# Substitutions in a nanobody against a DjlA N-terminal domain protein

## The starting design

The starting design was a 118-residue nanobody (VHH) modelled against a co-chaperone DjlA N-terminal domain-containing protein from Myxococcota. All structures and effects on binding described here were computed predictions, not measurements.

Target sequence: MHEQDKAILQSLVSVAWADGAFEQREREMLEALIESFGASEEDAVEIRTYADKERTLEDIPLTELSADDRRLLIQHAVVLSWVDGVQHEKEIQFLERLREQLNIPEDEAKSLIEVANHRAKNLLKLLEEEAAKE

Starting nanobody: QVQLVESGGGLVQPGGSLRLSCVDSRSVSPLVDRNWYRQAPGKERELVAALLLFNITNYADSVKGRFTISRDNAKNTVYLQMRDLKPEDTAVYYCNLEGFAFEDEPPWGQGTQVTVSS

Computed backbone of the complex, before any changes:
Amino acid sequence: MHEQDKAILQSLVSVAWADGAFEQREREMLEALIESFGASEEDAVEIRTYADKERTLEDIPLTELSADDRRLLIQHAVVLSWVDGVQHEKEIQFLERLREQLNIPEDEAKSLIEVANHRAKNLLKLLEEEAAKE
Amino acid sequence: QVQLVESGGGLVQPGGSLRLSCVDSRSVSPLVDRNWYRQAPGKERELVAALLLFNITNYADSVKGRFTISRDNAKNTVYLQMRDLKPEDTAVYYCNLEGFAFEDEPPWGQGTQVTVSS
């Protein structure tokens, strides 16, 4: 796993902690992401260890993130904000704090968030459909 | 620039199988969606299969149970395993990456032809 990929995963961990508690659901999402990146066992242990400590938005390694990485990060933070199937006002306020931290212009962030909201809703719908087939 | 190369197409009899491959030359982040689309002559391009965030899969109703999308991250490759092929599956198959980081238009491959006929 490249160092840039590791920085992205660590940033997502920090976002998850800062948006609320880092609970079992978030850990399951983290494990799926680690698998998706094809992390070696050594890298996976490093990311899990990183996730074992409470993190804040200040823990995001901004200097290791490109402009595209930052845009990718905010869009995935949107997906994470739908973790319980509903996006609450506090998650919307959190996303604005994240936008400011990442230094993404408001008009650009609005477009990115809108696209990510559609992705999140589609993912939730697919998960509901699979559960209903039981 | 992201370059996607599809392969594995060909001529096959009804009921046969093929496995398509899509190689991503830049090893784009796993956080973006990986899709297979197809376009038959005179028809619009349609989504066939998607590998989404958290390894969630989505299939067109017409291919459910016959097609399987998967990935091999070590090879930067996404696969479409096609079984029980039918004449209506005849099309050019395209992979693309969809999601964030790609500005206004997602990158597309050049396509690979699948022909199912007796």

Residues are numbered sequentially along each chain, not by an antibody scheme.

The nanobody sat on a largely helical surface. In CDR1, P30 lay against target F37, while L31 nestled among target L12, F37, L72 and H76 and made backbone hydrogen bonds to target H76 and R119. Binder D33 formed a salt bridge with that arginine.

In CDR2, L52 met target L123, L53 met target H76, V79 and L123, and I56 covered target L126 and L127. Binder F54 rested on target M29, A32 and L33, and binder N55 and framework N73 hydrogen-bonded to target S36. From CDR3, F100 leaned on target L72 and Q75.

Each step was built on and compared with the baseline, the best design up to that point.

## Step 1: L31I/D33A/F54L

L31I/D33A/F54L likely disfavored complex formation, and the baseline stayed. The variant could not be placed reliably, so only the old contacts offered clues. Alanine could not keep the salt bridge to target R119, leucine offered less surface to target M29, A32 and L33, and isoleucine reshaped a well-surrounded CDR1 side chain. Their separate effects were unresolved.

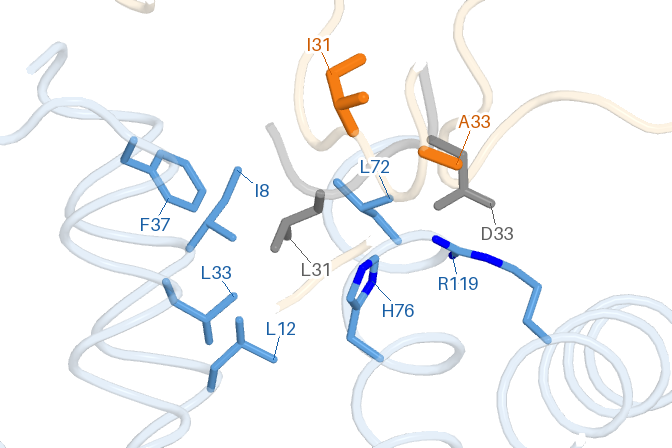
L31I and D33A, laid onto the earlier pose near target F37, H76 and R119, with old side chains in gray, new ones in orange and target residues in blue. Throughout, dashed lines are the polar contacts of just the one model drawn; only those that persist from model to model count as bonds in the text.

## Step 2: L31I/V32E/F54G

With L31I/V32E/F54G on the binder, predicted binding was down against the baseline. The variant had no dependable pose and was dropped. Binder V32 had only grazed target L72, but glutamate would bring a charge near that nonpolar residue. Glycine removed the ring that had covered target M29, A32 and L33. Either could have been costly, and the part played by L31I was unknown.

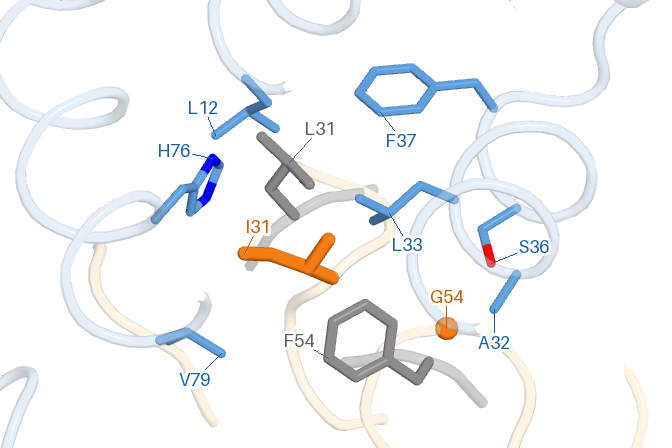
L31I and F54G with target L12, A32, L33, F37 and H76.

## Step 3: L53P/G99A

The model output for L53P/G99A was impaired binding to the target, and neither substitution was kept. The new pose was uncertain. Binder L53 had bridged target H76, V79 and L123, and proline, which restricts the backbone and lacks an amide hydrogen, may have distorted CDR2. Binder G99 had made only glancing contact with target R119.

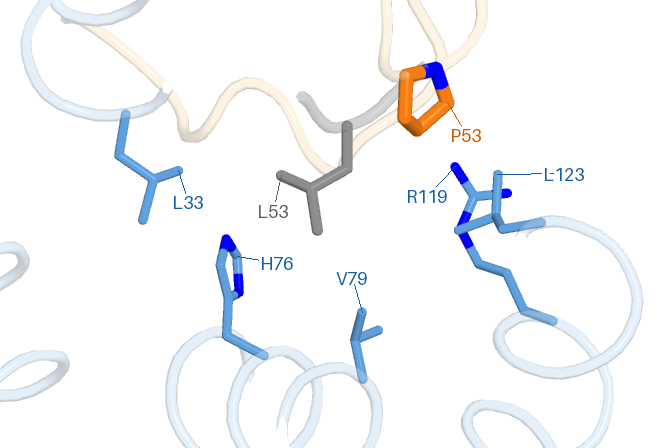
L53P with target H76, V79, R119 and L123.

## Step 4: L31N/F54G

With L31N/F54G installed, the nanobody was predicted to be an inferior binder, and the baseline held. No trustworthy complex emerged. Asparagine put a polar amide where leucine had sat among target L12, F37 and L72, and glycine again deleted the ring beside target M29 and L33. Lost hydrophobic burial in both loops was a plausible cause.

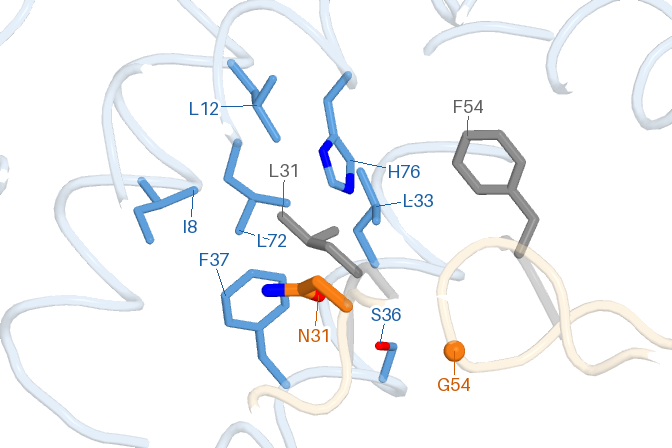
L31N and F54G with target L12, L33, F37, L72 and H76.

## Step 5: T57P/G99S

In silico, the affinity of T57P/G99S declined relative to the baseline, and the pair was discarded. The contacts explained little: binder T57 had only brushed target E130, binder G99 had skimmed target R119, and the variant's placement was unreliable. Proline may have disturbed the backbone next to binder I56.

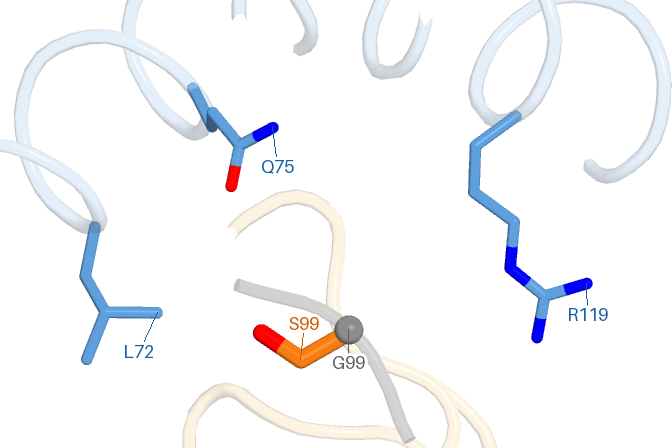
G99S with target L72, Q75 and R119.

## Step 6: N55G/A101W

N55G/A101W likely left complex formation about unaffected, so the baseline was retained. Glycine gave up the hydrogen bond to target S36. Tryptophan spread over target R71, Q75 and L112, where alanine had scarcely reached Q75. The gain and loss may have cancelled, or neither may have mattered much.

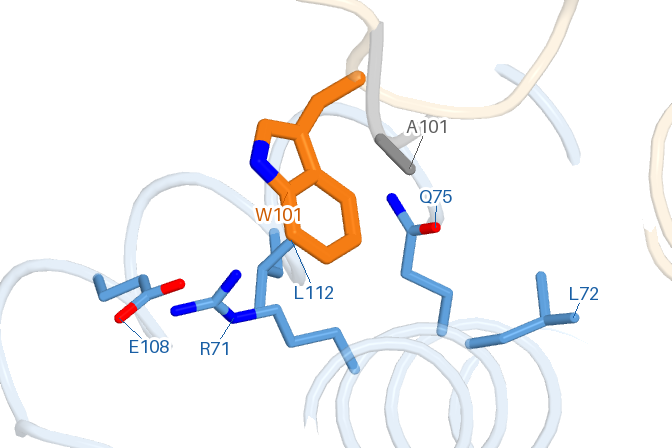
A101W with target R71, Q75 and L112, the old binder laid onto the new pose.

## Step 7: N55L/T57N

N55L/T57N on the binder took predicted binding below the baseline and was not carried forward. The variant found no convincing pose. A leucine side chain could not hydrogen-bond to target S36, but that bond had also vanished in step 6 with no net penalty. Leucine's nonpolar bulk, or the change at lightly engaged binder T57, may therefore have been responsible.

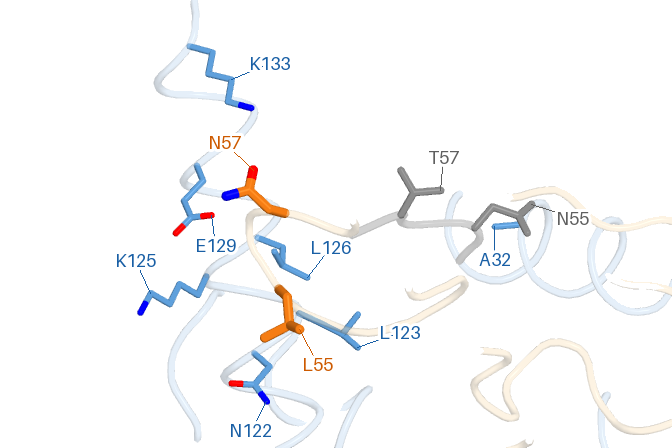
N55L and T57N, laid onto the earlier pose, with target A32, L123, L126 and E129.

## Step 8: D33N/F54I

For D33N/F54I, the model indicated impaired binding, leaving the starting design as the baseline. New contacts could not be assigned with confidence. Asparagine kept roughly the shape of binder D33 without the charge that paired with target R119, and isoleucine offered a smaller, branched surface to target M29, A32 and L33. As in step 1, both positions changed together, so neither could be blamed alone.

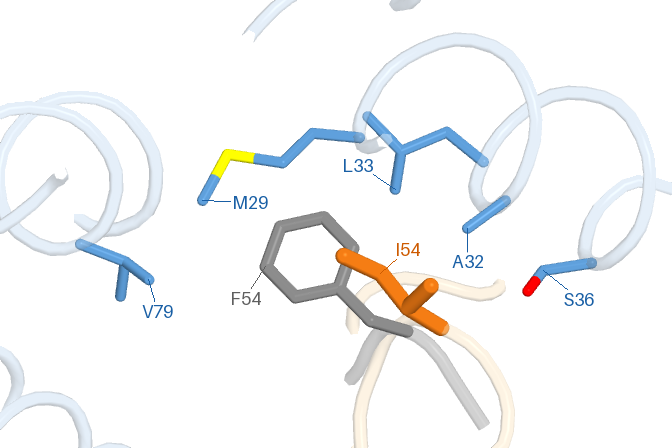
F54I, laid onto the earlier pose, with target M29, A32, L33 and V79.

## Step 9: P30E/L31I

With P30E/L31I installed, the nanobody was predicted to be a far superior binder, and it became the baseline. Binder E30 lay against target L72, whereas proline had met F37. Binder I31 traded target L12, F37 and L72 for L33 and V79, keeping its contact with target H76 and its backbone hydrogen bonds to H76 and R119.

The pose shifted as well. Binder R26 gained a salt bridge and binder S27 a hydrogen bond to target D5, and the backbones of binder V28 and target F37 hydrogen-bonded. Meanwhile, binder L53 left target H76, binder F54 left target L33, and binder N55 lost its bond to target S36. The gain may have reflected this broader reseating. L31I had also appeared in two poorer variants, so its companions evidently mattered.

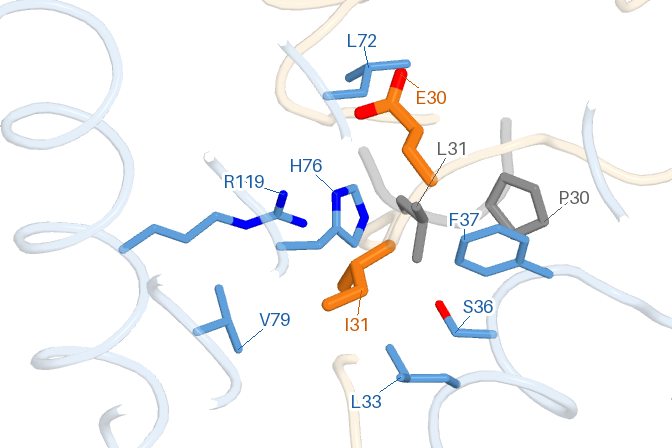
L31I and P30E with target L33, F37, L72, H76 and V79.

## Step 10: E30P/L53T/A101N

The computed affinity of E30P/L53T/A101N improved over the baseline, which this variant replaced. The restored proline returned to target F37. Binder L53 had been touching target A32 and L123; threonine kept L123 and both contacted and hydrogen-bonded to target H76. A small hydroxyl-bearing side chain plausibly suited a histidine in nonpolar surroundings, though it was not tested alone. Binder N101 only brushed target D68 and R71, where alanine had rested on L72.

The pose moved again. The new bonds to target D5 and the F37 backbone disappeared, while binder I31, V32 and F54 gained contact with target F37, L72 and L33, respectively. The baseline now carried L31I/L53T/A101N.

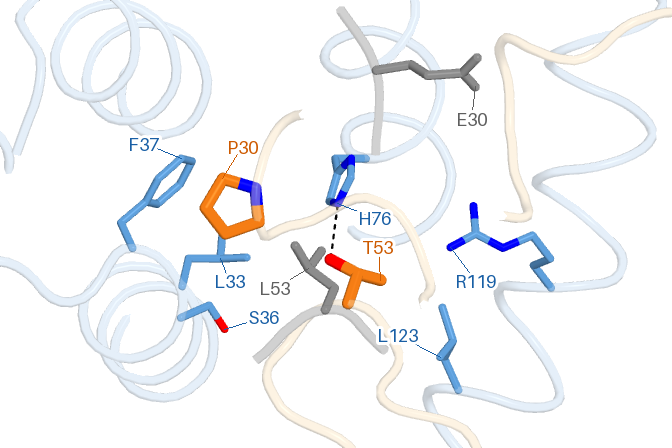
L53T and E30P with target F37, H76 and L123, the old binder laid onto the new pose.

## Step 11: I56R/N101H

I56R/N101H likely disfavored complex formation strongly and was rejected. No reliable pose was obtained. Binder I56 had been tucked against target L123, L126 and L127, a leucine patch poorly suited to a long, charged side chain. Since binder N101 had hardly engaged target D68 and R71, arginine seemed the likelier cause, although this was not isolated.

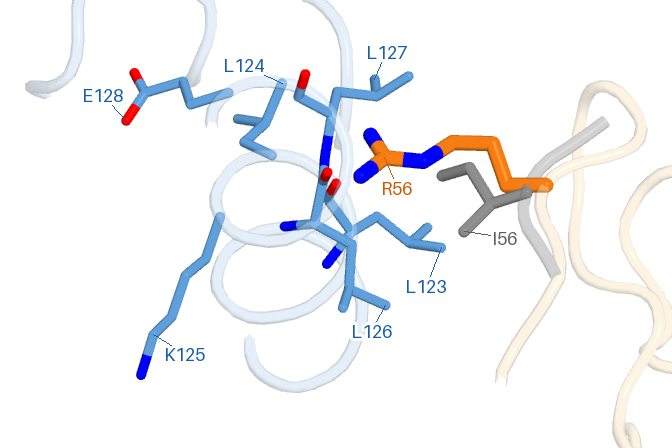
I56R, laid onto the earlier pose, with target L123, L126 and L127.

## Step 12: I31L/L52F/F100Y

With I31L/L52F/F100Y on the binder, predicted binding was roughly flat, and the baseline stood. Binder L31 added target L12 to the contacts isoleucine had made, and binder F52 reached target L126 as well as L123. Binder Y100 kept target L72 but lost D68. Elsewhere, binder P30 met target S36, binder N55 hydrogen-bonded to target S36 and the A32 backbone, and binder T53 lost target L123. The added contacts brought no evident net benefit.

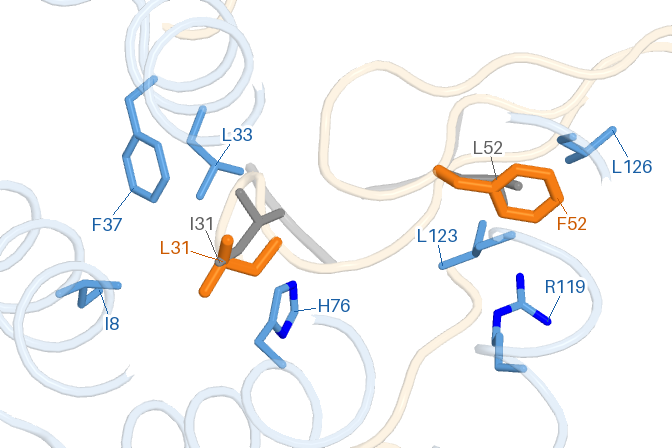
I31L and L52F with target L33, F37, H76, L123 and L126.

## Step 13: I31L/N58D

The model output for I31L/N58D was essentially unaltered binding, and the pair was not adopted. Leucine retained target L33, F37, L72 and H76 and extended to I8 and L12. Binder D58 lay against target L126, where asparagine had made no lasting contact, and binder P30 gained target S36. Together with step 12, this suggested that either aliphatic isomer could serve at position 31 in this background.

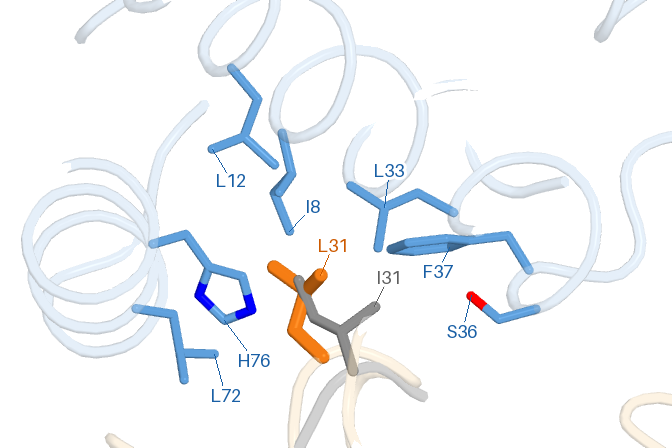
I31L with target I8, L12, L33, F37, L72 and H76.

## Step 14: F100L/N101R

Carrying F100L/N101R, the nanobody was expected to be a roughly equivalent binder, and the baseline was unchanged. Binder F100 had rested on target D68 and L72, with binder N101 at the fringe, but neither replacement held a persistent contact. These CDR3 side chains had apparently contributed little in this arrangement.

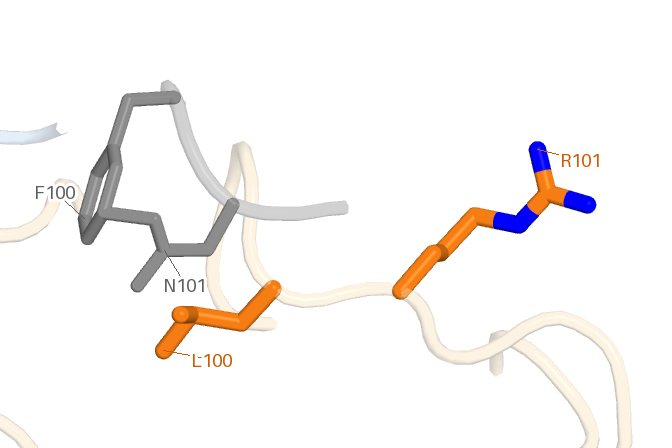
F100L and N101R, the old binder laid onto the new pose, with no target residue close enough to be drawn.

## Step 15: P30F/F54M

In silico, the affinity of P30F/F54M fell far below the baseline, and the variant was set aside. Its placement was too uncertain to read. Phenylalanine replaced a compact, rigid proline beside target F37, while flexible methionine replaced the ring seated among target M29, L33, H76 and V79. Both newcomers were hydrophobic, which suggested that shape mattered at one or both sites.

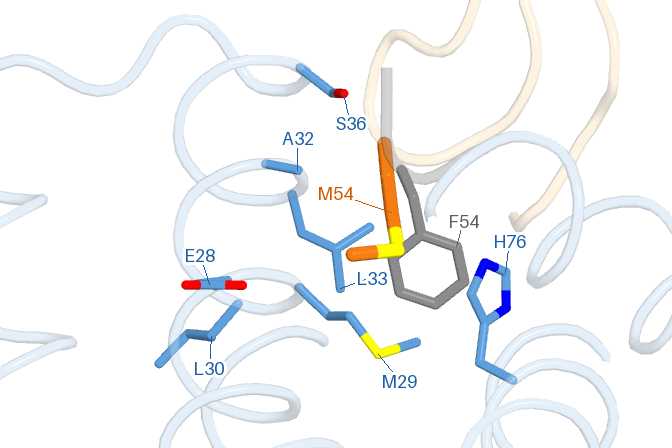
F54M, laid onto the earlier pose, with target M29, A32, L33 and H76.

## Step 16: G99F/F100Y

G99F/F100Y likely favored complex formation, and it became the baseline. Binder G99 had only skimmed target Q75; now both F99 and Y100 made backbone hydrogen bonds to it. Position 100 moved from target D68 and L72 to V115 and R119, while binder F102 settled onto target D68, R71 and L72.

F100Y had not made this move in step 12. Replacing the flexible glycine may therefore have encouraged a different CDR3 conformation, although G99F was not tested alone.

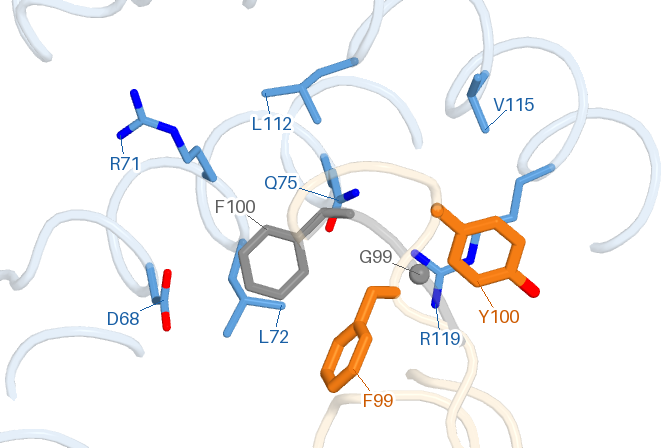
F100Y and G99F with target D68, L72, Q75, V115 and R119.

## The resulting design

The step 16 variant was the best overall, differing from the start by L31I/L53T/G99F/F100Y/A101N. Its predicted binding was far better than that of the starting design, and its interface was modelled with confidence.

Final nanobody: QVQLVESGGGLVQPGGSLRLSCVDSRSVSPIVDRNWYRQAPGKERELVAALLTFNITNYADSVKGRFTISRDNAKNTVYLQMRDLKPEDTAVYYCNLEFYNFEDEPPWGQGTQVTVSS

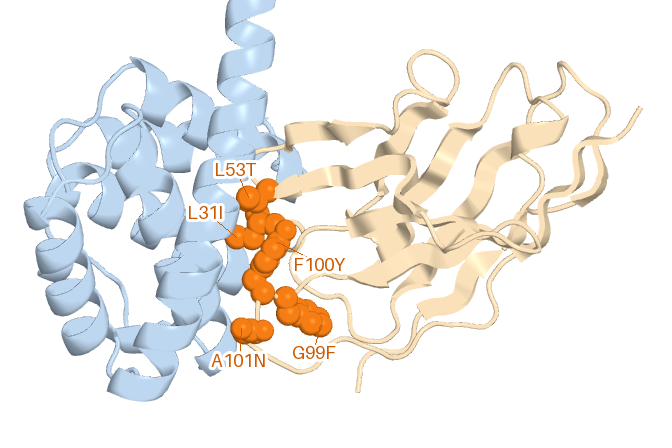
The whole final complex, with the target in pale blue, the binder in pale orange and side chains that differ from the start as orange spheres.

## What this target wants from a binder

The predictions favored well-fitted nonpolar side chains across the target's helices, supported by polar contacts. In CDR1, that meant an aliphatic residue at 31, isoleucine or leucine, against target L33, F37 and H76. It was flanked by binder P30 on target F37, binder V32 on target L72 and an acidic D33 paired with target R119. Glutamate at 30 was also accommodated, in a shifted pose.

In CDR2, the favored combination was a small hydrogen-bonding T53 at target H76, aromatic F54 among target M29, L33, H76 and V79, and hydrophobic L52 and I56 on the target's leucine patch around L123. In CDR3, it was F99 and Y100 presenting their backbone to target Q75, with the rings of Y100 and F102 covering the neighbouring surface. Binder position 101 appeared permissive, and binder framework residues R71 and N73 added hydrogen bonds around target S36.

The predictions disfavored every variant that replaced binder F54, removed the charge at 33, or put proline at 53 or 57. They also disfavored those with asparagine at 31, charge at 32 or 56, phenylalanine at 30 or leucine at 55. Each of these came with other substitutions, so they are grounds for caution rather than proven individual penalties.